The target is YALI0C05665p, a eukaryotic protein.

Target sequence: MTREDNIYLARLSEQAGRYEDMVEYMKEIATGDQELSVEERNLLSVAYKNVIGAHRAWWRVVSSCEQKEEQKGKETKIIDDFRQKIEAGLQDICHDILNVLEKHLIPKLEKPSAEATEAAAKDGADPSELSESIVFYYKMKGDYYRYLAEFTTDDKRKEAAEKSLQAYQFASDEATSKLPPTHHIRLGLALNFSVFYYEILNSPERACQLAKQAFDDAIADIDSITEERSKDYALIMQLLRDNLTLWTNNDEPEQA

Starting minibinder sequence: QRVITEDDILAASNDENFKRLMENLVEDFKEIKRYYRREKRKIAKKAREENGGESEEVEEEIEELRRVLMEMMEEKREKRPEQYAKLFELINQ

Modelled complex:
Amino acid sequence: MTREDNIYLARLSEQAGRYEDMVEYMKEIATGDQELSVEERNLLSVAYKNVIGAHRAWWRVVSSCEQKEEQKGKETKIIDDFRQKIEAGLQDICHDILNVLEKHLIPKLEKPSAEATEAAAKDGADPSELSESIVFYYKMKGDYYRYLAEFTTDDKRKEAAEKSLQAYQFASDEATSKLPPTHHIRLGLALNFSVFYYEILNSPERACQLAKQAFDDAIADIDSITEERSKDYALIMQLLRDNLTLWTNNDEPEQA
Amino acid sequence: QRVITEDDILAASNDENFKRLMENLVEDFKEIKRYYRREKRKIAKKAREENGGESEEVEEEIEELRRVLMEMMEEKREKRPEQYAKLFELINQ
């Protein structure tokens, strides 16, 4: 099956809502010899996001049910077994994409093939495209280690959180040195990295500091935004603002 | 209440209600951007006429203008409470 066939089937799978199939078609491309295009890496990201998102939603429902039964003093062995089954699925998905990132996608950025290097030189490739890919993949690495940390405990949680932090920090250093503060990938990283501080490291102060800094830097560069980029920028900026509001109002009663 | 991430945006991106909200956000953002540009130029012009150029006071005024932009974004959000509630539902499904 050709690269073009895999892309076609990935798009068709997306339209049909068959995200597990979409993952397999995009993984065929990702484990090949060539770097992913912008479209291809977005398709890969969408595919895995939809698969993991379903499992995370299941986990949240079952965990909530388990907590409610525990508060009633009831035995939860059956719910616990079911939650562990969901967690096994979450583990499999996270390790699958992390393996693809670490073994296939990130190494290609460091050691491009001679053919790929020669083709890029002839096309006059923009140096910022490499930085975009670096930030994108390391942000993904941070994201999926964060998902592992969401449901793991003790040493496994500590390990996942540390790997997530390292990946996010590496992505952040690259983004702040190489991408403009209004770049949608840089802003999306800031959003997710700030959530990592808040939800995984339980550090609202660092979360707010990071989100506020990203917001302020982007506003300072607001004149550089084209109409084409306005859609992503506007939403991410609103979400940074929303999170800051939520985190500064942390005296609000907890909502179940 | 679950905190919204960029990942949640990607998962919801094909939803038609989400797309409609995005169109409204872009229009609101264009208004805010025009306001910022206009006010920033007024601050810079005033500083040149009074101080002959850039100064620390200009940076303080621009920083305050950025704070005002945050308030404007909140006001625009509050005009669309049903659309934002729907976004939250789509993301938490």
């Amino acid at each position: 099956m050709t690269r073009e066939d895999n892309i076609y089937l990935a798009r068709l799978s997306e339209q049909a809502g068959r995200y597990e199939d979409m993952v397999e078609y995009m993984k065929e491309i990702a484990t090949g010899d060539q770097e992913l295009s912008v479209e291809e890496r977005n398709l890969l990201s969408v595919a895995y996001k939809n698969v993991i998102g379903a499992h995370r939603a299941w986990w949240r429902v079952v965990s909530s049910c388990e907590q409610k039964e525990e508060q009633k003093g009831k035995e939860t062995k059956i719910i616990d077994d079911f939650r562990q089954k969901i967690e096994a699925g979450l583990q499999d998905i996270c390790h699958d994409i992390l393996n693809v990132l670490e073994k296939h996608l990130i190494p290609k950025l460091e050691k491009p093939s001679a053919e790929a290097t020669e083709a890029a030189a002839k096309d006059g490739a923009d140096p910022s495209e490499l930085s975009e890919s670096i930030v994108f993949y390391y942000k993904m690495k941070g994201d999926y280690y964060r998902y592992l940390a969401e449901f793991t405990t003790d040493d496994k949680r500590k390990e996942a959180a540390e790997k997530s932090l390292q990946a996010y920090q590496f992505a952040s250093d690259e983004a702040t040195s190489k991408l403009p503060p209004t770049h949608h990938i840089r802003l999306g990283l800031a959003l997710n990295f700030s959530v990592f501080y808040y939800e995984i490291l339980n550090s609202p102060e660092r979360a707010c500091q990071l989100a506020k800094q990203a917001f302020d830097d982007a506003i300072a560069d607001i004149d550089s935004i084209t109409e084409e980029r306005s859609k992503d920028y506007a939403l991410i900026m609103q979400l940074l603002r929303d999170n800051l509001t939520l985190w500064t109002n942390n005296d609000e009663p907890e909502q179940a | 209440q679950r905190v919204i991430t960029e990942d949640d945006i990607l998962a919801a991106s094909n939803d038609e209600n989400f797309k409609r909200l995005m169109e409204n956000l872009v229009e609101d953002f264009k208004e805010i951007k025009r306001y910022y540009r206009r006010e920033k130029r007024k601050i810079a012009k005033k500083a040149r006429e009074e101080n002959g150029g850039e100064s620390e006071e200009v940076e303080e005024e621009i920083e305050e203008l950025r704070r005002v932009l945050m308030e404007m974004m909140e006001e625009k959000r509050e005009k669309r409470p049903e659309q934002y509630a729907k976004l939250f539902e789509l993301i938490n499904q």

All structures and binding outcomes described here were computed rather than measured.

In silico, the first candidate, D7Y/F18W/R66I, bound far more weakly than the starting design. In the binder's first helix, Asp7 had formed salt bridges with target Lys49, Lys139 and Arg146 and hydrogen bonds with Tyr147 and Asn192. Binder Phe18 and Arg66 had rested against target Leu235 and Ile219, respectively. The candidate had no reliable pose. Removing a carboxylate from a basic pocket was a plausible cause, although the replacements were not tested separately.

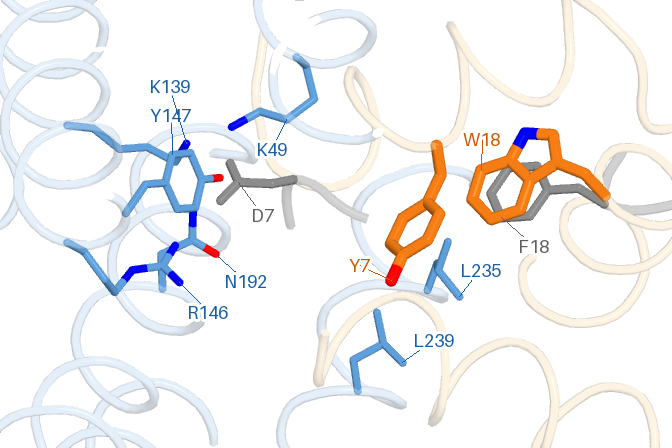
D7Y and F18W are overlaid on the earlier pose near target Lys49, Lys139, Arg146 and Leu235, with old side chains gray, new ones orange and target residues blue. Here and below, any dashes link polar atoms that lie close in one sampled model; the description keeps to bonds found in a majority of the models.

A12L against the running best, still the starting design, was roughly a tie in predicted binding. Neither alanine nor leucine at this first-helix position made steady contact with the target, so the added hydrophobic bulk presumably had nothing to bury against. Ala12 stayed.

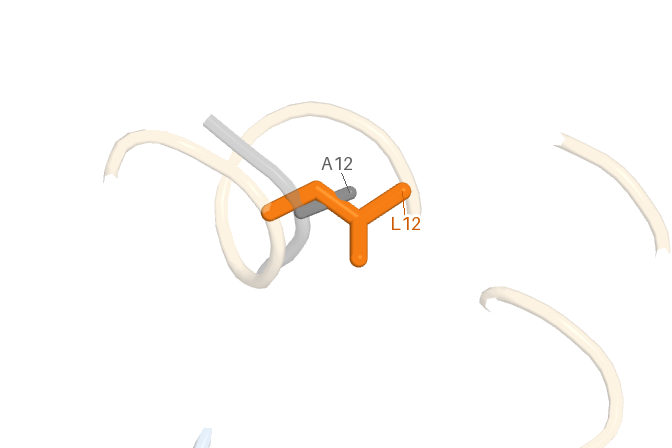
A12L is shown with no target residue near enough to be drawn.

Predicted affinity after V26A stood above that of the running best, and the replacement was kept. In the binder's second helix, Val26 had touched target Ser230 and Lys231, whereas alanine touched only Lys231. Elsewhere, binder Lys40 gained a salt bridge to target Asp223, and binder Glu63 no longer lay near the like-charged target Asp216. The smaller side chain may have let the helices settle more favorably.

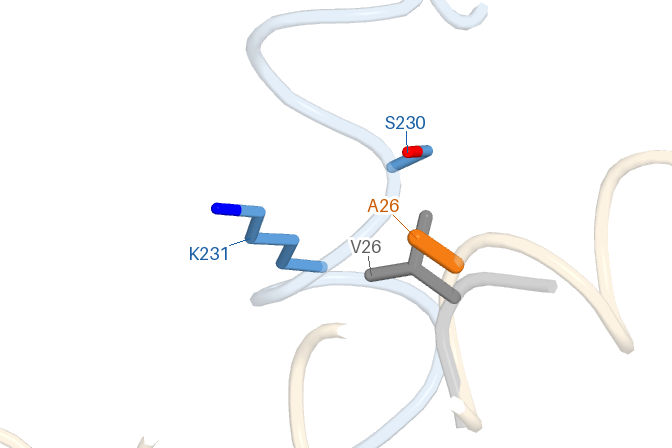
V26A is shown beside target Ser230 and Lys231.

Y36W/R37W/R77T made modelled binding much weaker and was discarded. In the second helix, binder Tyr36 had packed against target Ile222 and Asp223, while Arg37 only grazed Asp223. In the third, Arg77 had formed a salt bridge with target Asp242. No dependable pose emerged. Crowding by adjacent tryptophans and loss of the charge pair were both possible explanations.

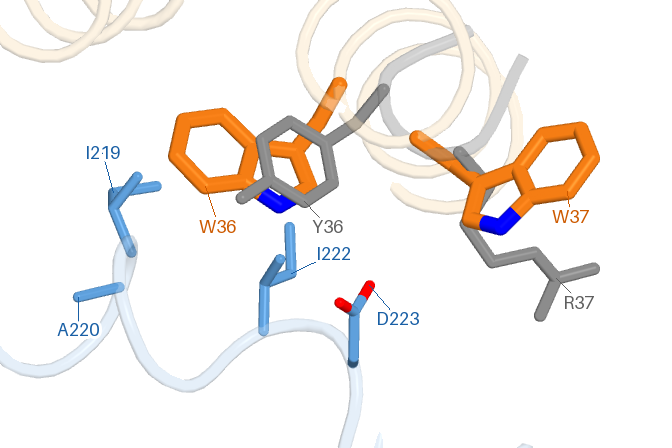
Y36W and R37W are shown near target Ile219, Ile222 and Asp223.

The computed effect of V3A was to strengthen binding, and this candidate became the running best. In the binder's N-terminal loop, Val3 had lain against target Val195 and Glu199. Alanine kept the Val195 contact and touched Trp247 instead of Glu199, suggesting that the loop fitted better with a small side chain here.

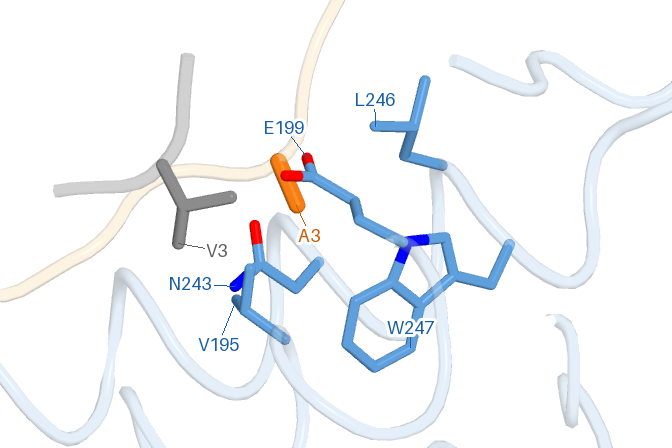
V3A is shown with target Val195, Glu199 and Trp247.

In silico, A3G/E6D/K33R raised affinity further, and all three replacements were carried forward. Binder Gly3 exchanged alanine's packing for a backbone hydrogen bond to target Glu199. Binder Asp6 kept glutamate's salt bridge to target Lys139 and backbone hydrogen bond to Asn192, adding a salt bridge to Lys49 and another hydrogen bond to Asn192. The shorter acid seemed to suit this pocket despite approaching target Asp143. Binder Arg33 preserved lysine's hydrogen bond to the target Ile225 backbone and packed on Ile222 instead of Asp223. No single replacement could be credited.

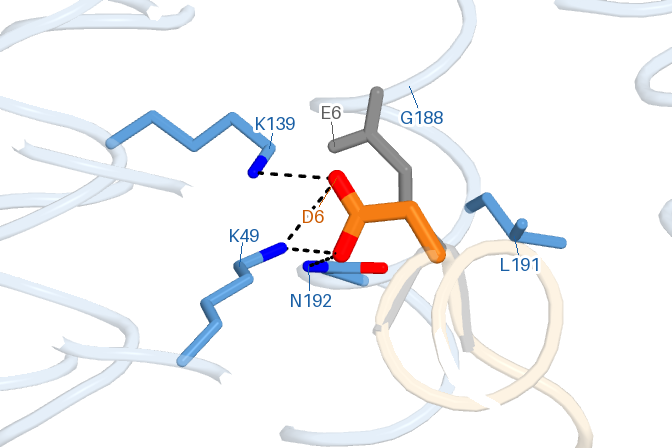
E6D is shown among target Lys49, Lys139 and Asn192.

Comparing R2W with the running best, the predicted advantage went to the running best. Binder Arg2, in the N-terminal loop, had packed against target Arg60 despite their like charges. Tryptophan removed that apparent repulsion and lay against target Glu199 instead. The contacts did not readily explain the decline, and Arg2 was retained.

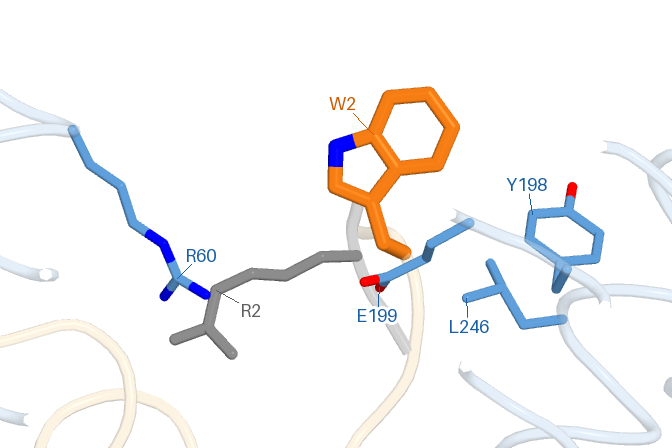
R2W is shown with target Arg60 and Glu199.

Modelled affinity after T5R stood below that of the running best. Thr5, just before the binder's first helix, had packed against target Asn192 and Val195. Arginine kept the Val195 contact and formed salt bridges with target Glu150 and Glu199, but brought its charge near Arg56 and Arg146. Binder Phe88 also lost contact with target Asp242. Repulsion beside the basic pocket may have outweighed the new salt bridges, and Thr5 stayed.

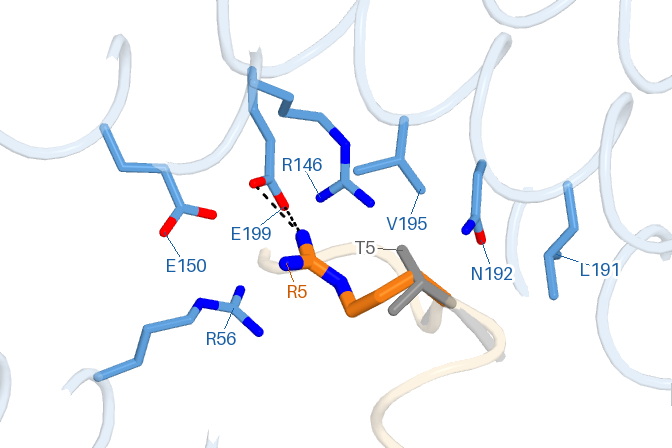
T5R is shown among target Arg56, Arg146, Glu150, Val195 and Glu199.

L25Y/Y36E made predicted binding far weaker, and neither second-helix replacement was kept. Binder Tyr25 preserved leucine's contact with target Leu235 and also reached Gln238. Binder Glu36 still touched target Ile222 and formed a hydrogen bond to the Asp223 backbone, but put a negative charge beside that aspartate, where tyrosine had packed. Binder Arg37 lost its own hydrogen bond to the same backbone. Charge repulsion was a reasonable suspect, though Tyr25 could have contributed.

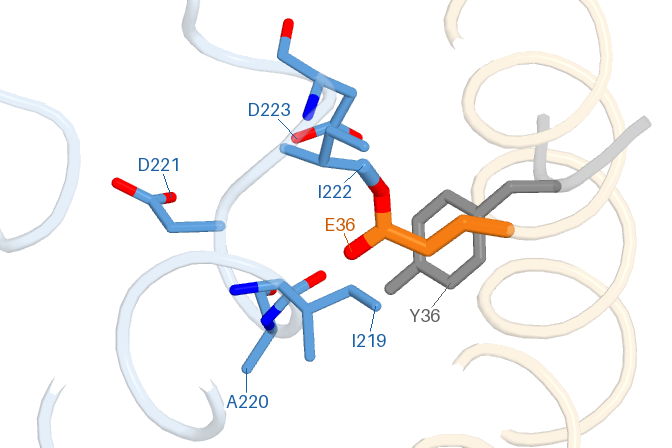
Y36E is shown beside target Ile222 and Asp223.

What F18V/M70K did to computed binding was to strengthen it, so both replacements were adopted. Binder Val18 gave up phenylalanine's contact with target Leu235. In the third helix, binder Lys70 packed on target Phe215 as methionine had and added a salt bridge to Asp216. Lysine's hydrocarbon stem and charged tip suited such neighboring nonpolar and acidic residues, although its contribution was not isolated. Elsewhere, binder Leu25 gained packing, while binder Lys30 and Arg37 lost salt bridges.

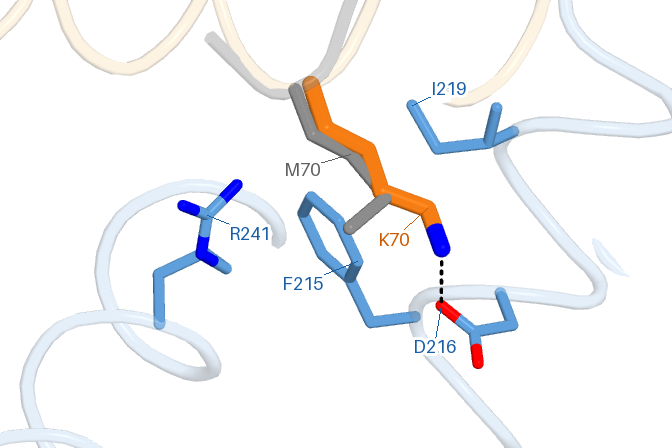
M70K is shown with target Phe215 and Asp216.

In silico, N14K/M22R/E54V increased affinity and became the running best. In a binder loop, Lys14 formed a hydrogen bond to target Tyr19, where asparagine had made no steady contact. In the second helix, Arg22 traded methionine's packing on target Leu235 for a salt bridge to Asp232. Binder loop position 54 had no lasting target contact with either side chain. The new polar interactions offered the likeliest explanation, but their shares were unknown.

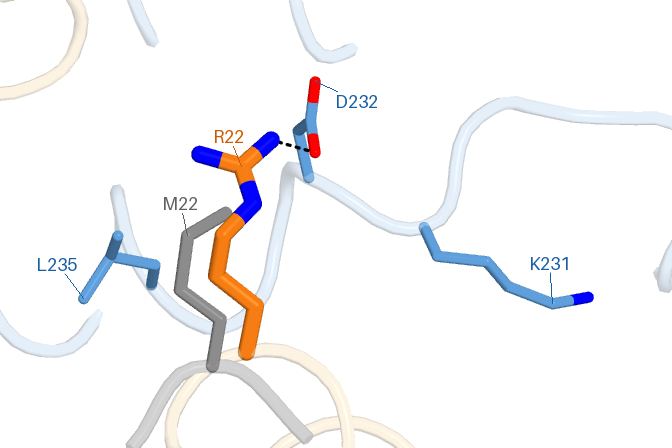
M22R is shown near target Asp232 and Leu235.

F29M versus the running best came out about even in predicted binding, and Phe29 stayed. This second-helix binder residue had packed against target Ile222, Tyr233, Ala234, Met237 and Gln238. Methionine no longer reached Met237 or Gln238, but binder Met73 and Arg77 picked up contacts with Gln238. A flexible hydrophobic side chain, helped by nearby residues, apparently sufficed.

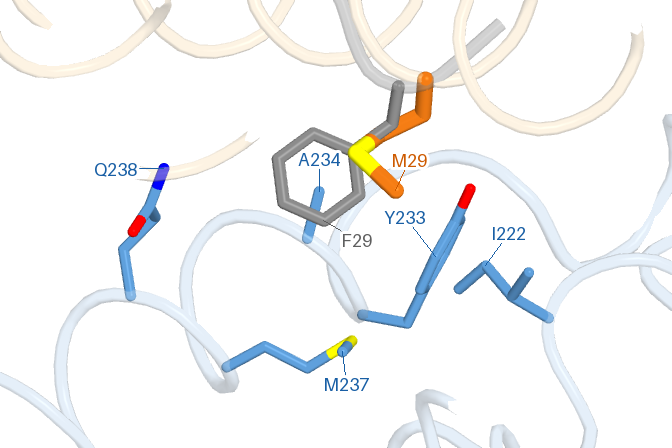
F29M is shown against target Ile222, Tyr233, Ala234, Met237 and Gln238.

Computed affinity after G3L/F29L/R37K fell below that of the running best, and the candidate was set aside. Binder Leu3 packed broadly, including against target Val195, Tyr198 and Trp247, but lost glycine's backbone hydrogen bond to Glu199. Binder Leu29 touched target Ser230 while losing Met237 and Gln238. Binder Lys37 still met target Asp223 but lacked arginine's hydrogen bonds to the Asp223 and Ile225 backbones. Binder Asp6 also lost its salt bridge to target Lys49. The extra packing seemingly could not offset these losses.

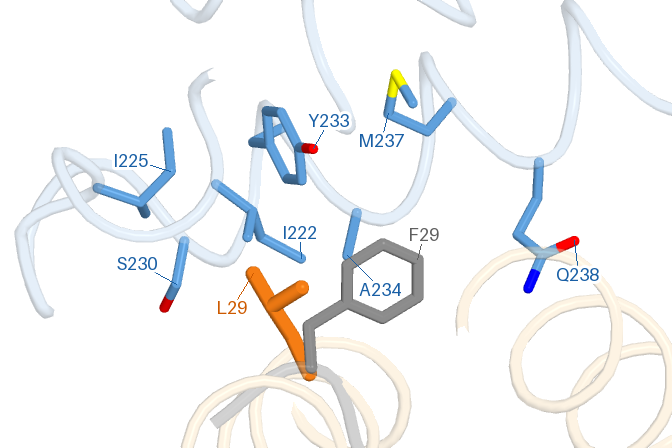
F29L is shown with target Ile222, Ser230, Tyr233, Ala234 and Met237.

L10Y/L25F/F29Y made modelled binding much weaker and was not adopted. In the binder's first helix, Tyr10 kept leucine's contact with target Lys49 but lost Val46. Binder Phe25 stayed on target Leu235 and exchanged Ala234 for Gln238. Binder Tyr29 formed a hydrogen bond to target Gln238 but left Ile222. Salt bridges from binder Asp7 to target Arg56 and from binder Arg22 to target Asp232 also disappeared. Together, the larger side chains may have displaced the binder.

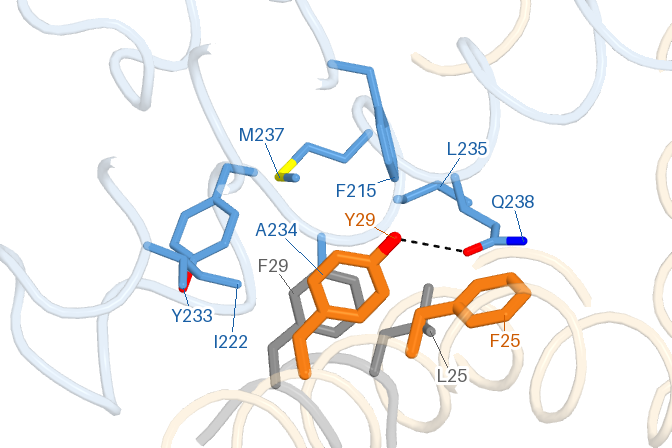
F29Y and L25F are shown near target Ile222, Ala234, Leu235 and Gln238.

The best design overall carried V3G/E6D/N14K/F18V/M22R/V26A/K33R/E54V/M70K. It had a confidently modelled interface and was predicted to bind far better than the starting design.

Final sequence: QRGITDDDILAASKDENVKRLRENLAEDFKEIRRYYRREKRKIAKKAREENGGVSEEVEEEIEELRRVLKEMMEEKREKRPEQYAKLFELINQ

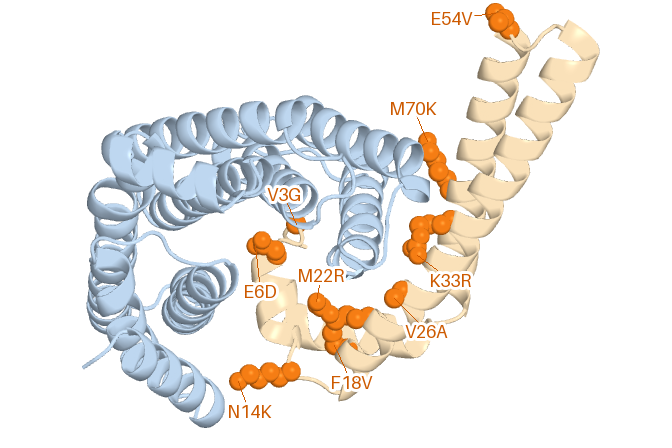
The whole final complex is shown with the target pale blue, the binder pale orange and side chains that differ from the start as orange spheres.

For this target, the predictions favored acidic side chains at binder positions 6 and 7, facing the basic pocket of target Lys49, Arg56, Lys139 and Arg146. They favored small residues at binder positions 3 and 26, where alanine outperformed valine in single replacements, and glycine also served at position 3. Hydrophobic packing came from binder Ile4, Ile9 and Leu25 around target Leu235 and Leu239, from binder Leu10 on target Val46, and from binder Met73 on target Phe215 and Met237. Binder position 29 accepted phenylalanine or methionine against target Ile222, Tyr233 and Ala234.

Around that core, the favored designs paired binder Arg22, Lys40, Lys70 and Arg77 with target Asp232, Asp223, Asp216 and Asp242, respectively, while binder Arg33 and Arg37 lay along target residues 222 to 225. The predictions argued directly against tryptophan at binder position 2 and arginine at position 5. On the less certain evidence of combined replacements, they also disfavored losing the charge at position 7, leucine at 3, aromatic residues at 10 and 25, and glutamate or tryptophan in place of Tyr36.